The binder, an antibody Fv, covers a patch of neighbouring helices and their connecting loops on a helix-turn-helix transcriptional regulator from Clostridium. The patch is largely polar, with lysine, arginine, amide and hydroxyl side chains interspersed with a few aliphatic ones.

Target sequence: MVEFEYMIERGIHMTSVLGENIKKIRLERNFTIQQLSELANVGKATISQIENGNRRSLRSETVEKIACALNVTTDDLFSSKTDKEYIVSDLLETIDFILQDDEIAIDNIALNQNEKAQFRFAVELAIATIRNNRK

Starting design: VH: QVQLVQSGAEVKKPGASVKVSCKGSGYTFTDYFIHWVRQAPGQRLEWIGEIDFQSGGTKYNQKFKGRVTLTVDISASTAYMELSSLRSEDTAVYYCARQDVGDPSENGWIWGQGTLVTVSS VL: DVVMTQSPLSLPVTPGEPASISCRSSQSLLGSSGEDELNWYLQKPGQSPQLLIYGVDFRDQGVPDRFSGSGSGTDFTLKISRVEAEDVGVYYCMQEGKDSSTFGQGTKVEIK

Predicted complex (target, then binder):
């Protein structure tokens, strides 16, 4: 609870599996962000934003360009190992599936888009906390 | 505190060159892009170019290509912009700005205070 | 080169009322670069510019939530839900391109 409030107060952005994998593989290839940008034909701001968590998703075409430039598959960019993979594969997918339902409710009142966003953000933050504690 | 401090105002004659410095403090300068932007009196912001501080790789606005050179001195944590063959229409305030990449705890852009360059005969 | 065109160029506002600024690019920002990289900056009187919005709709750290961005492709908008006195200044959009970046002309927001 205290750690969650601290993160919100500081404006800490949660990274994504996609962003973490792009950064990891880019560094393994010894590429700068500018080099990856040129090789993938993707803006450097986009790469920076996905890597640092300011942007959590990219269009499928953009992911394909980056995967090609890094000489990996798009599946490799979404791959997570151990507990991280478990959380991404099962929990977030389940939550996203549940939130697609326009009838989903709290106290018999259907969630609006703002409430769905609030809930998803809270879940993402809880996942980040769990991952951090497992280190 | 993260800061960018630019060199002082300059007065130049047409045909001369000017070199403006931009010194960073309070951070490691190696993981950032430095942009250069100018603003003539009463006019819009105009992007001049950018430099990857780590690699020295540059991109330039085509309007200035051939007259502008961006460089870095990593050991001094300083970026430089040199503009040659000055004209009166180059009179402007010149800004440097750091674009942070890969650190979610930092603001996206930090700006220097600006350097007035006046070109007059 | 990508040309960015802002509208209006001058926007007198009454405090507490909404404001909206348009930015249009001469070509789609989604082209070969993949994602829209459109930023908004505010230059308050006598100050250096400051980032407000990056990547079309992401607020920079510390920017109030009354500022929001939207749009895609060629048409982008900055909205201020309730203008405050400290919001006066010149607003610029900027596209961050693969090869070059380009500012719009600026929109001067002032209290009427």
């Amino acid at each position: 609870m205290v750690e969650f409030e601290y993160m919100i107060e500081r404006g800490i952005h949660m990274t994504s599996v996609l962003g973490e994998n792009i950064k990891k593989i880019r560094l393994e290839r010894n590429f700068t962000i500018q080099q990856l940008s040129e090789l993938a034909n993707v803006g450097k701001a986009t790469i920076s934003q996905i890597e640092n968590g300011n942007r959590r998703s990219l269009r499928s075409e953009t992911v394909e360009k980056i995967a090609c430039a890094l000489n990996v598959t798009t599946d490799d960019l979404f791959s997570s190992k151990t507990d991280k993979e478990y959380i991404v594969s099962d929990l977030l997918e389940t939550i996203d599936f549940i939130l697609q339902d326009d009838e989903i409710a709290i106290d018999n009142i259907a969630l609006n888009q703002n409430e769905k966003a609030q809930f998803r953000f809270a879940v993402e933050l809880a996942i980040a906390t769990i991952r951090n504690n497992r280190k | 505190q993260v800061q960018l401090v630019q060199s002082g105002a300059e007065v130049k004659k047409p045909g001369a060159s000017v070199k403006v410095s931009c010194k960073g403090s309070g951070y490691t300068f190696t993981d950032y892009f430095i942009h250069w932007v100018r603003q003539a009196p009463g006019q819009r912001l105009e992007w001049i170019g950018e430099i990857d501080f780590q690699s020295g790789g540059t991109k330039y606005n085509q309007k200035f290509k051939g007259r502008v050179t961006l460089t870095v001195d990593i050991s001094a944590s300083t970026a430089y912009m040199e503009l040659s063959s000055l004209r009166s229409e180059d009179t402007a305030v010149y800004y440097c700005a750091r674009q942070d990449v890969g650190d979610p705890s930092e603001n996206g852009w930090i700006w220097g205070q600006g350097t007035l360059v006046t070109v007059s005969s | 080169d990508v040309v960015m065109t802002q509208s209006p160029l001058s926007l007198p506002v009454t405090p507490g009322e909404p404001a909206s600024i348009s930015c249009r690019s001469s070509q789609s920002l989604l082209g070969s670069s993949g994602e829209d990289e459109l930023n908004w900056y505010l230059q308050k009187p006598g100050q250096s510019p400051q980032l407000l919005i990056y990547g079309v709709d992401f607020r920079d750290q510390g920017v109030p939530d009354r500022f929001s961005g939207s749009g895609s492709g060629t048409d982008f908008t900055l909205k201020i839900s309730r203008v405050e006195a400290e919001d006066v200044g010149v607003y610029y959009c900027m596209q961050e391109g693969k090869d070059s970046s380009t500012f719009g002309q600026g929109t001067k927001v002032e209290i009427k």

Binder residues carry the prefix H: for the heavy chain or L: for the light chain, and target residues carry none. Numbering runs sequentially along each chain and follows no antibody scheme. All structures and binding effects described here come from computation, not measurement. Each round is compared with the baseline, the best design up to that point.

## Round 1: L:E37→Y

Variant L:E37→Y has lower predicted affinity than the starting design. The substitution replaces a carboxylate in CDR-L1 with a bulky, neutral aromatic ring. Neither design can be placed reliably on the target, so contacts cannot explain the difference, although losing an acid may be unfavourable against a patch with several basic residues. L:E37 stays.

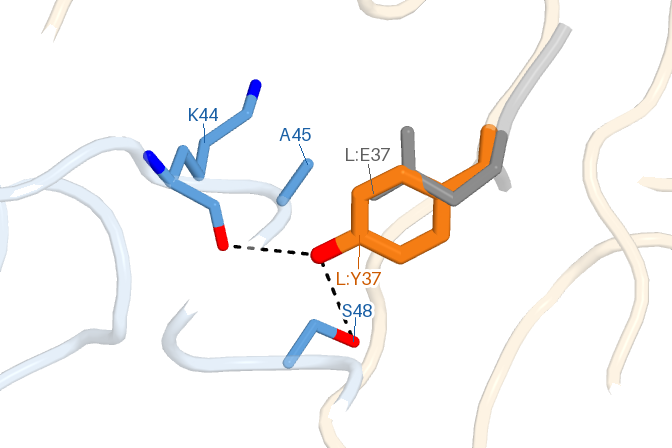
L:E37→Y with the old binder laid onto the new pose, showing the old side chain in gray, the new one in orange and target residues K44, A45 and S48 in blue. Only one of the repeated predictions is pictured each time, with dashes for its possible hydrogen bonds; the description keeps to bonds found in a majority of the models.

## Round 2: H:V101→L

The H:V101→L variant shows better predicted binding. With valine at this CDR-H3 position the complex has no well-defined arrangement, whereas leucine rests against I33 and S48 of the target. Leucine is one carbon longer and branches further from the backbone, which plausibly lets it reach the hydrophobic side chain of I33. This variant becomes the baseline.

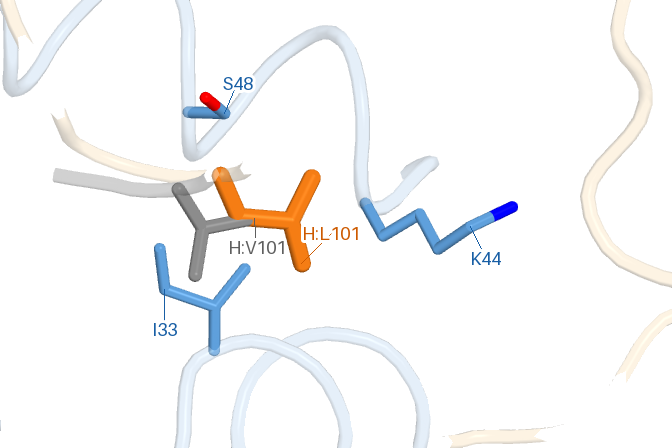
H:V101→L beside target residues I33, K44 and S48.

## Round 3: H:F33→V

In the H:F33→V variant, predicted recognition of the target is essentially intact. The CDR-H1 phenylalanine lies against Q34 and K44, while the smaller valine reaches only K44. Elsewhere, H:D31 gains packing and a hydrogen bond to the backbone at I33, H:D52 gains a hydrogen bond to T32, and L:E35 loses its packing against T62. These changes may roughly cancel. The baseline keeps H:F33.

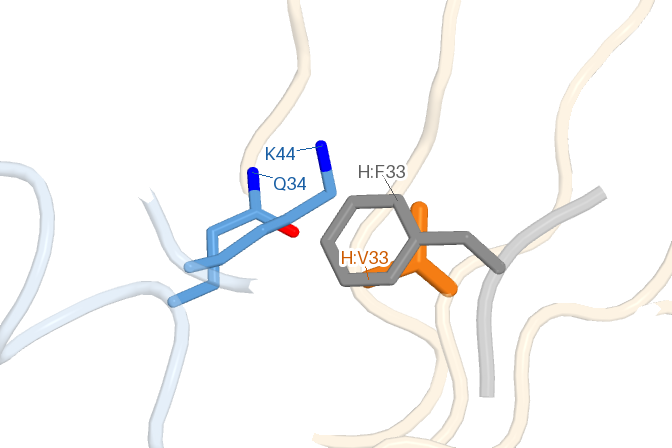
H:F33→V with target residues Q34 and K44.

## Round 4: H:G102→A/L:E35→R

Variant H:G102→A/L:E35→R has sharply decreased predicted affinity relative to the baseline, and it can no longer be positioned with confidence. In the baseline, the backbone of H:G102 in CDR-H3 hydrogen-bonds to S48. L:E35 in CDR-L1 forms a salt bridge with R55, hydrogen-bonds to T62 and the backbone of R59, and sits against all three as well as T46 and L58.

Arginine would put a positive charge beside R55, and the added methyl of alanine could strain the heavy-chain loop. Either might account for the loss, and neither substitution is kept.

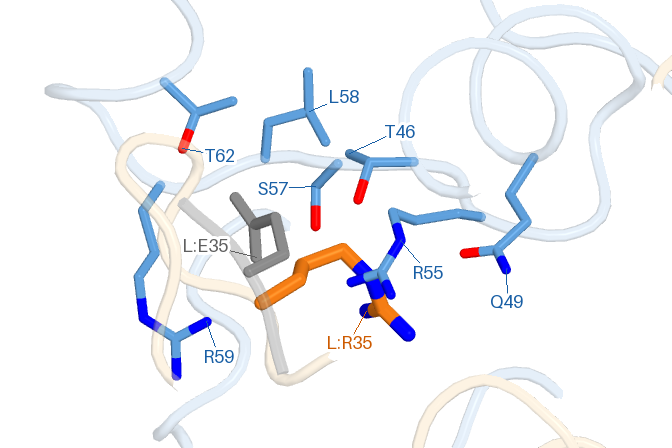
L:E35→R with the variant laid onto the earlier design's pose, among target residues including T46, R55, R59 and T62.

## Round 5: H:D103→S/L:E35→T

The H:D103→S/L:E35→T variant shows much poorer predicted binding, with no dependable model of the complex. H:D103 in CDR-H3 only grazes N52 in the baseline, so it has little direct contact to lose. Threonine at L:35 is uncharged and probably too short to span the glutamate's network with R55, R59 and T62. The light-chain change is therefore the likelier cause, though this pair does not isolate it. The baseline is unchanged.

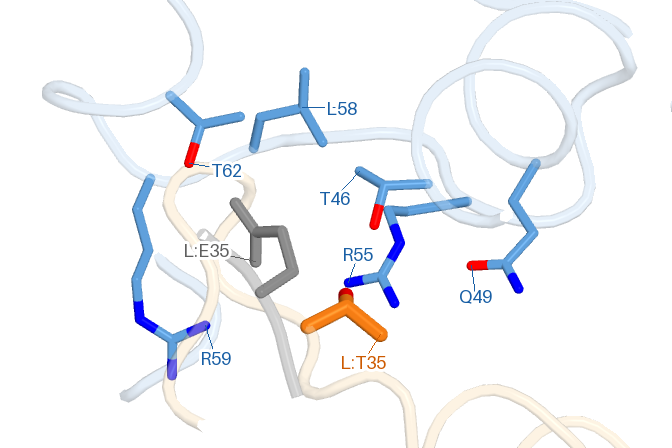
L:E35→T with the variant superposed on the earlier design's pose, near target residues including T46, R55, R59 and T62.

## Round 6: L:G55→E

In the L:G55→E variant, modelled recognition of the target is far poorer. The CDR-L2 glycine makes only marginal contact with the target's Q49 and R55, yet with glutamate the binder has no reliable placement. A nearby arginine might seem to invite an acid, but there may be no room for a side chain here, or the loop may need the backbone freedom of glycine. L:G55 is retained.

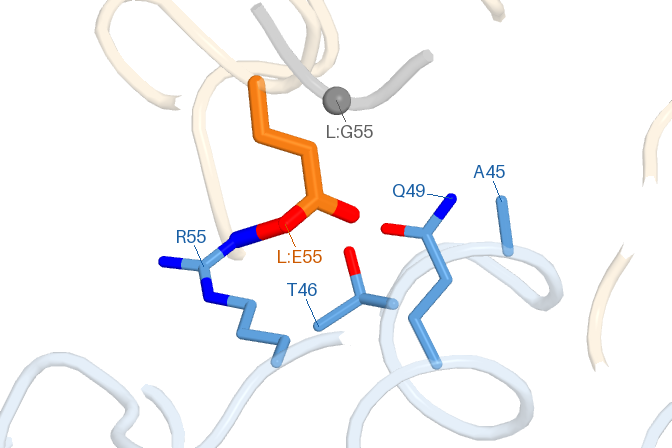
L:G55→E with target residues A45, T46, Q49 and R55.

## Round 7: H:L101→D

Variant H:L101→D has greatly decreased computed affinity relative to the baseline. Leucine lies against I33 and S48, while aspartate leaves the binding mode uncertain. The two side chains branch similarly, but burying a carboxylate against isoleucine would cost its hydration without supplying a countercharge. Together with the valine result, this suggests that the site needs both reach and nonpolar character. Leucine stays.

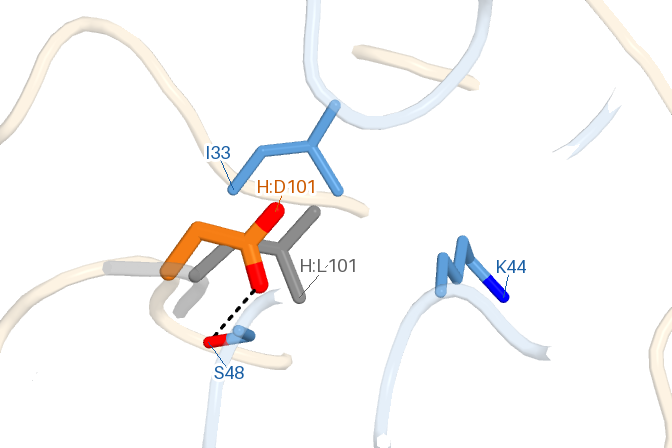
H:L101→D beside target residues I33, K44 and S48.

## Round 8: H:E50→D/H:P104→N

The H:E50→D/H:P104→N variant is predicted to bind much more poorly, and its position on the target is unresolved. In the baseline, H:E50 in CDR-H2 forms a salt bridge with K44, and H:P104 in CDR-H3 sits against N52. Aspartate keeps the charge but may fall short of the lysine, while removing proline may loosen the loop. The two effects cannot be separated, and both substitutions are dropped.

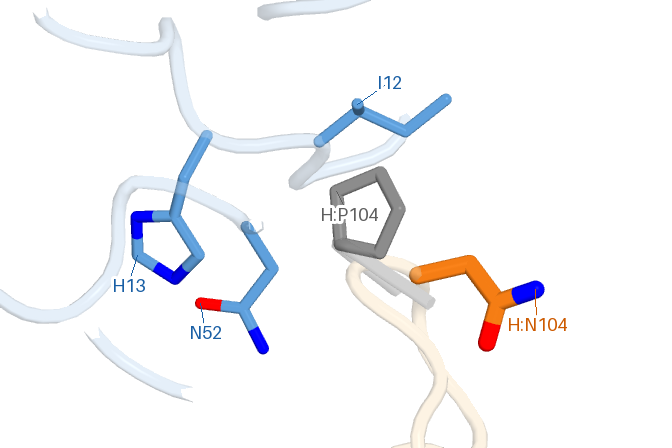
H:P104→N with the variant laid onto the earlier design's pose, showing target residues I12, H13 and N52.

## Round 9: L:F58→L/L:K98→L

In the L:F58→L/L:K98→L variant, predicted recognition of the target is better. In CDR-L2, phenylalanine touches N54 and R55, whereas leucine touches only N54. In CDR-L3, lysine contacts N41 and forms a salt bridge with E38; leucine gives up E38 and lies against N41 and V42. H:L101 also gains packing against K44 and a hydrogen bond from its backbone to N52.

An exposed salt bridge often contributes little, so trading one for nonpolar contact may help, as may the closer fit of CDR-H3. Neither substitution can be credited alone, and both enter the baseline.

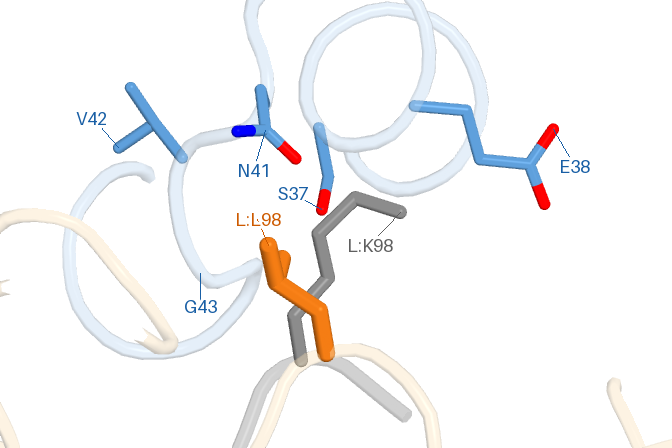
L:K98→L with target residues S37, E38, N41, V42 and G43.

## Round 10: H:D31→E

Variant H:D31→E has increased predicted affinity relative to the baseline. The CDR-H1 aspartate only brushes R26, T32 and I33. Glutamate settles against T32 and I33 and hydrogen-bonds to the backbone of I33 and Q34. Because the charge is the same, the gain probably comes from the extra methylene, which brings the carboxylate within reach of backbone amides at the start of a target helix. The substitution is carried forward.

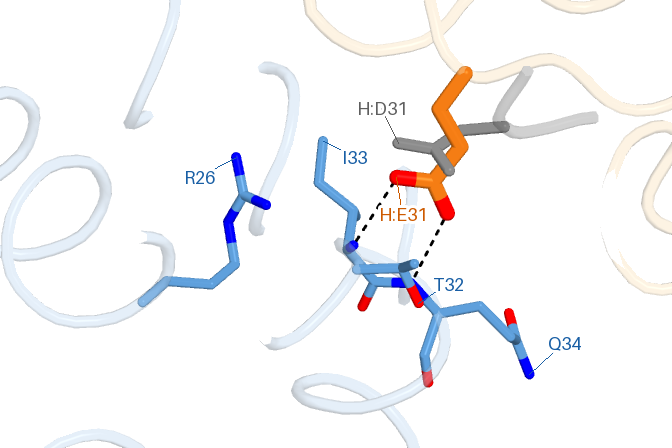
H:D31→E beside target residues R26, T32, I33 and Q34.

## Round 11: L:E35→Y

The L:E35→Y variant shows far poorer computed binding. Glutamate supplies the salt bridge to R55, hydrogen bonds to T62 and the R59 backbone, and packing against T46, L58, R59 and T62. Tyrosine merely leans on R55. As a single substitution, this shows that L:35 matters in its own right, probably because a neutral ring cannot reproduce the carboxylate's polar network. The baseline keeps glutamate.

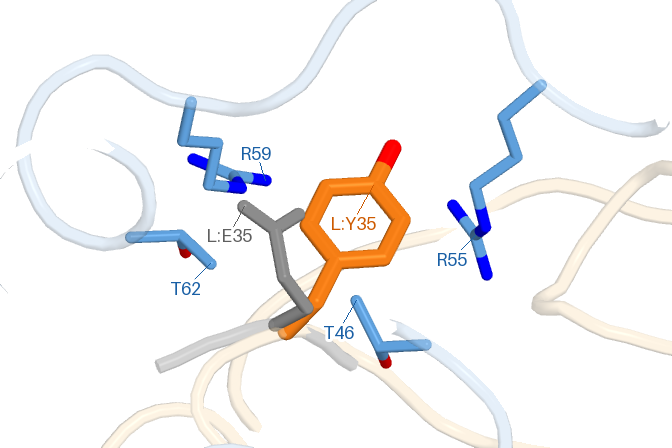
L:E35→Y with the old binder laid onto the new pose, showing target residues T46, R55, R59 and T62.

## Round 12: H:N107→L

In the H:N107→L variant, predicted recognition of the target is about the same. The CDR-H3 asparagine hydrogen-bonds to N54, and leucine makes a packing contact with that residue instead. One interaction appears to compensate for the other, suggesting that the position accepts polar or nonpolar side chains of this size. H:N107 remains in the baseline.

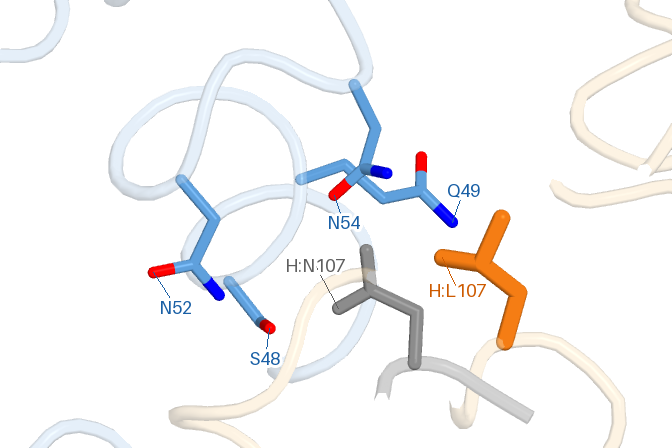
H:N107→L with target residues S48, Q49, N52 and N54.

## Round 13: L:E35→M

Variant L:E35→M has much lower predicted affinity than the baseline. Methionine is flexible and close to glutamate in length, and it fits against T46, R55 and L58, but the salt bridge and both hydrogen bonds disappear. L:E37 also loses its hydrogen bond to Q49. A new hydrogen bond from H:N107 to S48 and contact between L:L58 and Q49 do not make up the difference. Filling the space is apparently insufficient without the carboxylate, and the substitution is dropped.

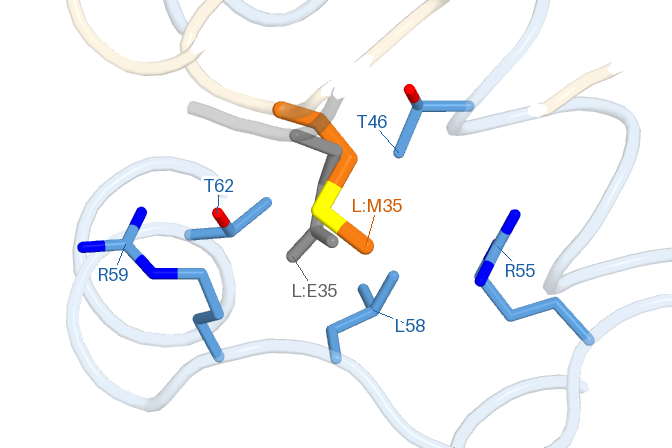
L:E35→M among target residues T46, R55, L58, R59 and T62.

## Round 14: H:E31→I/L:E35→Y

The H:E31→I/L:E35→Y variant shows much poorer modelled binding. Isoleucine keeps contact with I33 but loses T32 and the hydrogen bonds to the target backbone. Tyrosine here touches T46 and R55 and hydrogen-bonds to R55, in place of the wider glutamate network. Elsewhere, H:L101 leaves I33, and L:E37 loses its T46 packing and Q49 hydrogen bond, while new contacts join L:E37 to G43 and L:L58 to Q49.

L:E35→Y causes a large predicted loss by itself, so the share due to H:E31→I is unknown. Neither is kept.

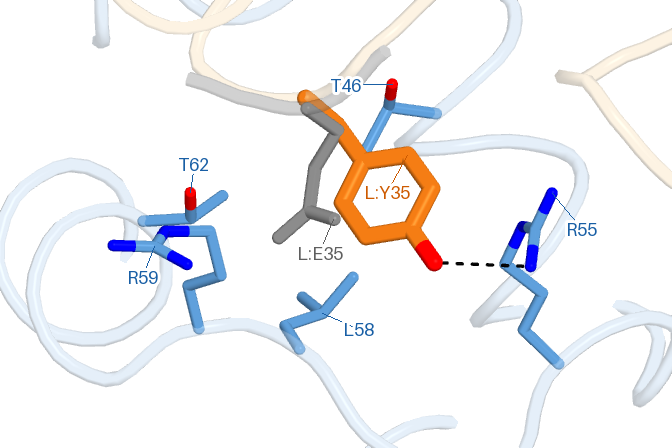
L:E35→Y among target residues T46, R55, L58, R59 and T62.

## The best design and the target's preferences

The best design in the series is the round 10 variant, which carries H:D31→E/H:V101→L/L:F58→L/L:K98→L. It is predicted to bind far better than the starting design, and its interface is modelled with confidence.

Final design: VH: QVQLVQSGAEVKKPGASVKVSCKGSGYTFTEYFIHWVRQAPGQRLEWIGEIDFQSGGTKYNQKFKGRVTLTVDISASTAYMELSSLRSEDTAVYYCARQDLGDPSENGWIWGQGTLVTVSS VL: DVVMTQSPLSLPVTPGEPASISCRSSQSLLGSSGEDELNWYLQKPGQSPQLLIYGVDLRDQGVPDRFSGSGSGTDFTLKISRVEAEDVGVYYCMQEGLDSSTFGQGTKVEIK

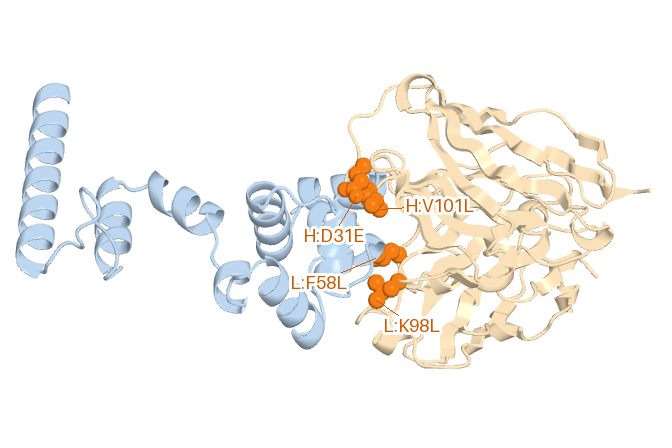
The whole final complex, with the target in pale blue, the binder in pale orange and the side chains that differ from the start as orange spheres.

The predictions favour acidic side chains placed against the target's R55 and K44. L:E35 has the strongest support: it links R55, T62 and the R59 backbone, and every variant that replaces it fares far worse. L:E37 also pairs with R55 and hydrogen-bonds to T46 and Q49, while H:E50 and L:E96 both form salt bridges with K44. At H:31, the preferred acid is glutamate, long enough to reach the backbone of I33 and Q34.

Around these polar anchors, the models favour leucine at H:101, against I33, K44 and S48. Leucines at L:58, on N54, and at L:98, on N41 and V42, are supported as a pair. H:P104 against N52 and the framework residue L:Y54 against Q49 and N54 extend the interface, though neither is tested alone. H:33 and H:107 are more tolerant, accepting valine and leucine respectively with little predicted change.

The predictions argue against removing the CDR-L1 carboxylates at L:35 and L:37, placing an acid at H:101, or replacing the glycine at L:55 with glutamate. Negative charge appears to suit this target where it can reach a basic side chain or a hydrogen-bond donor and has room to fit.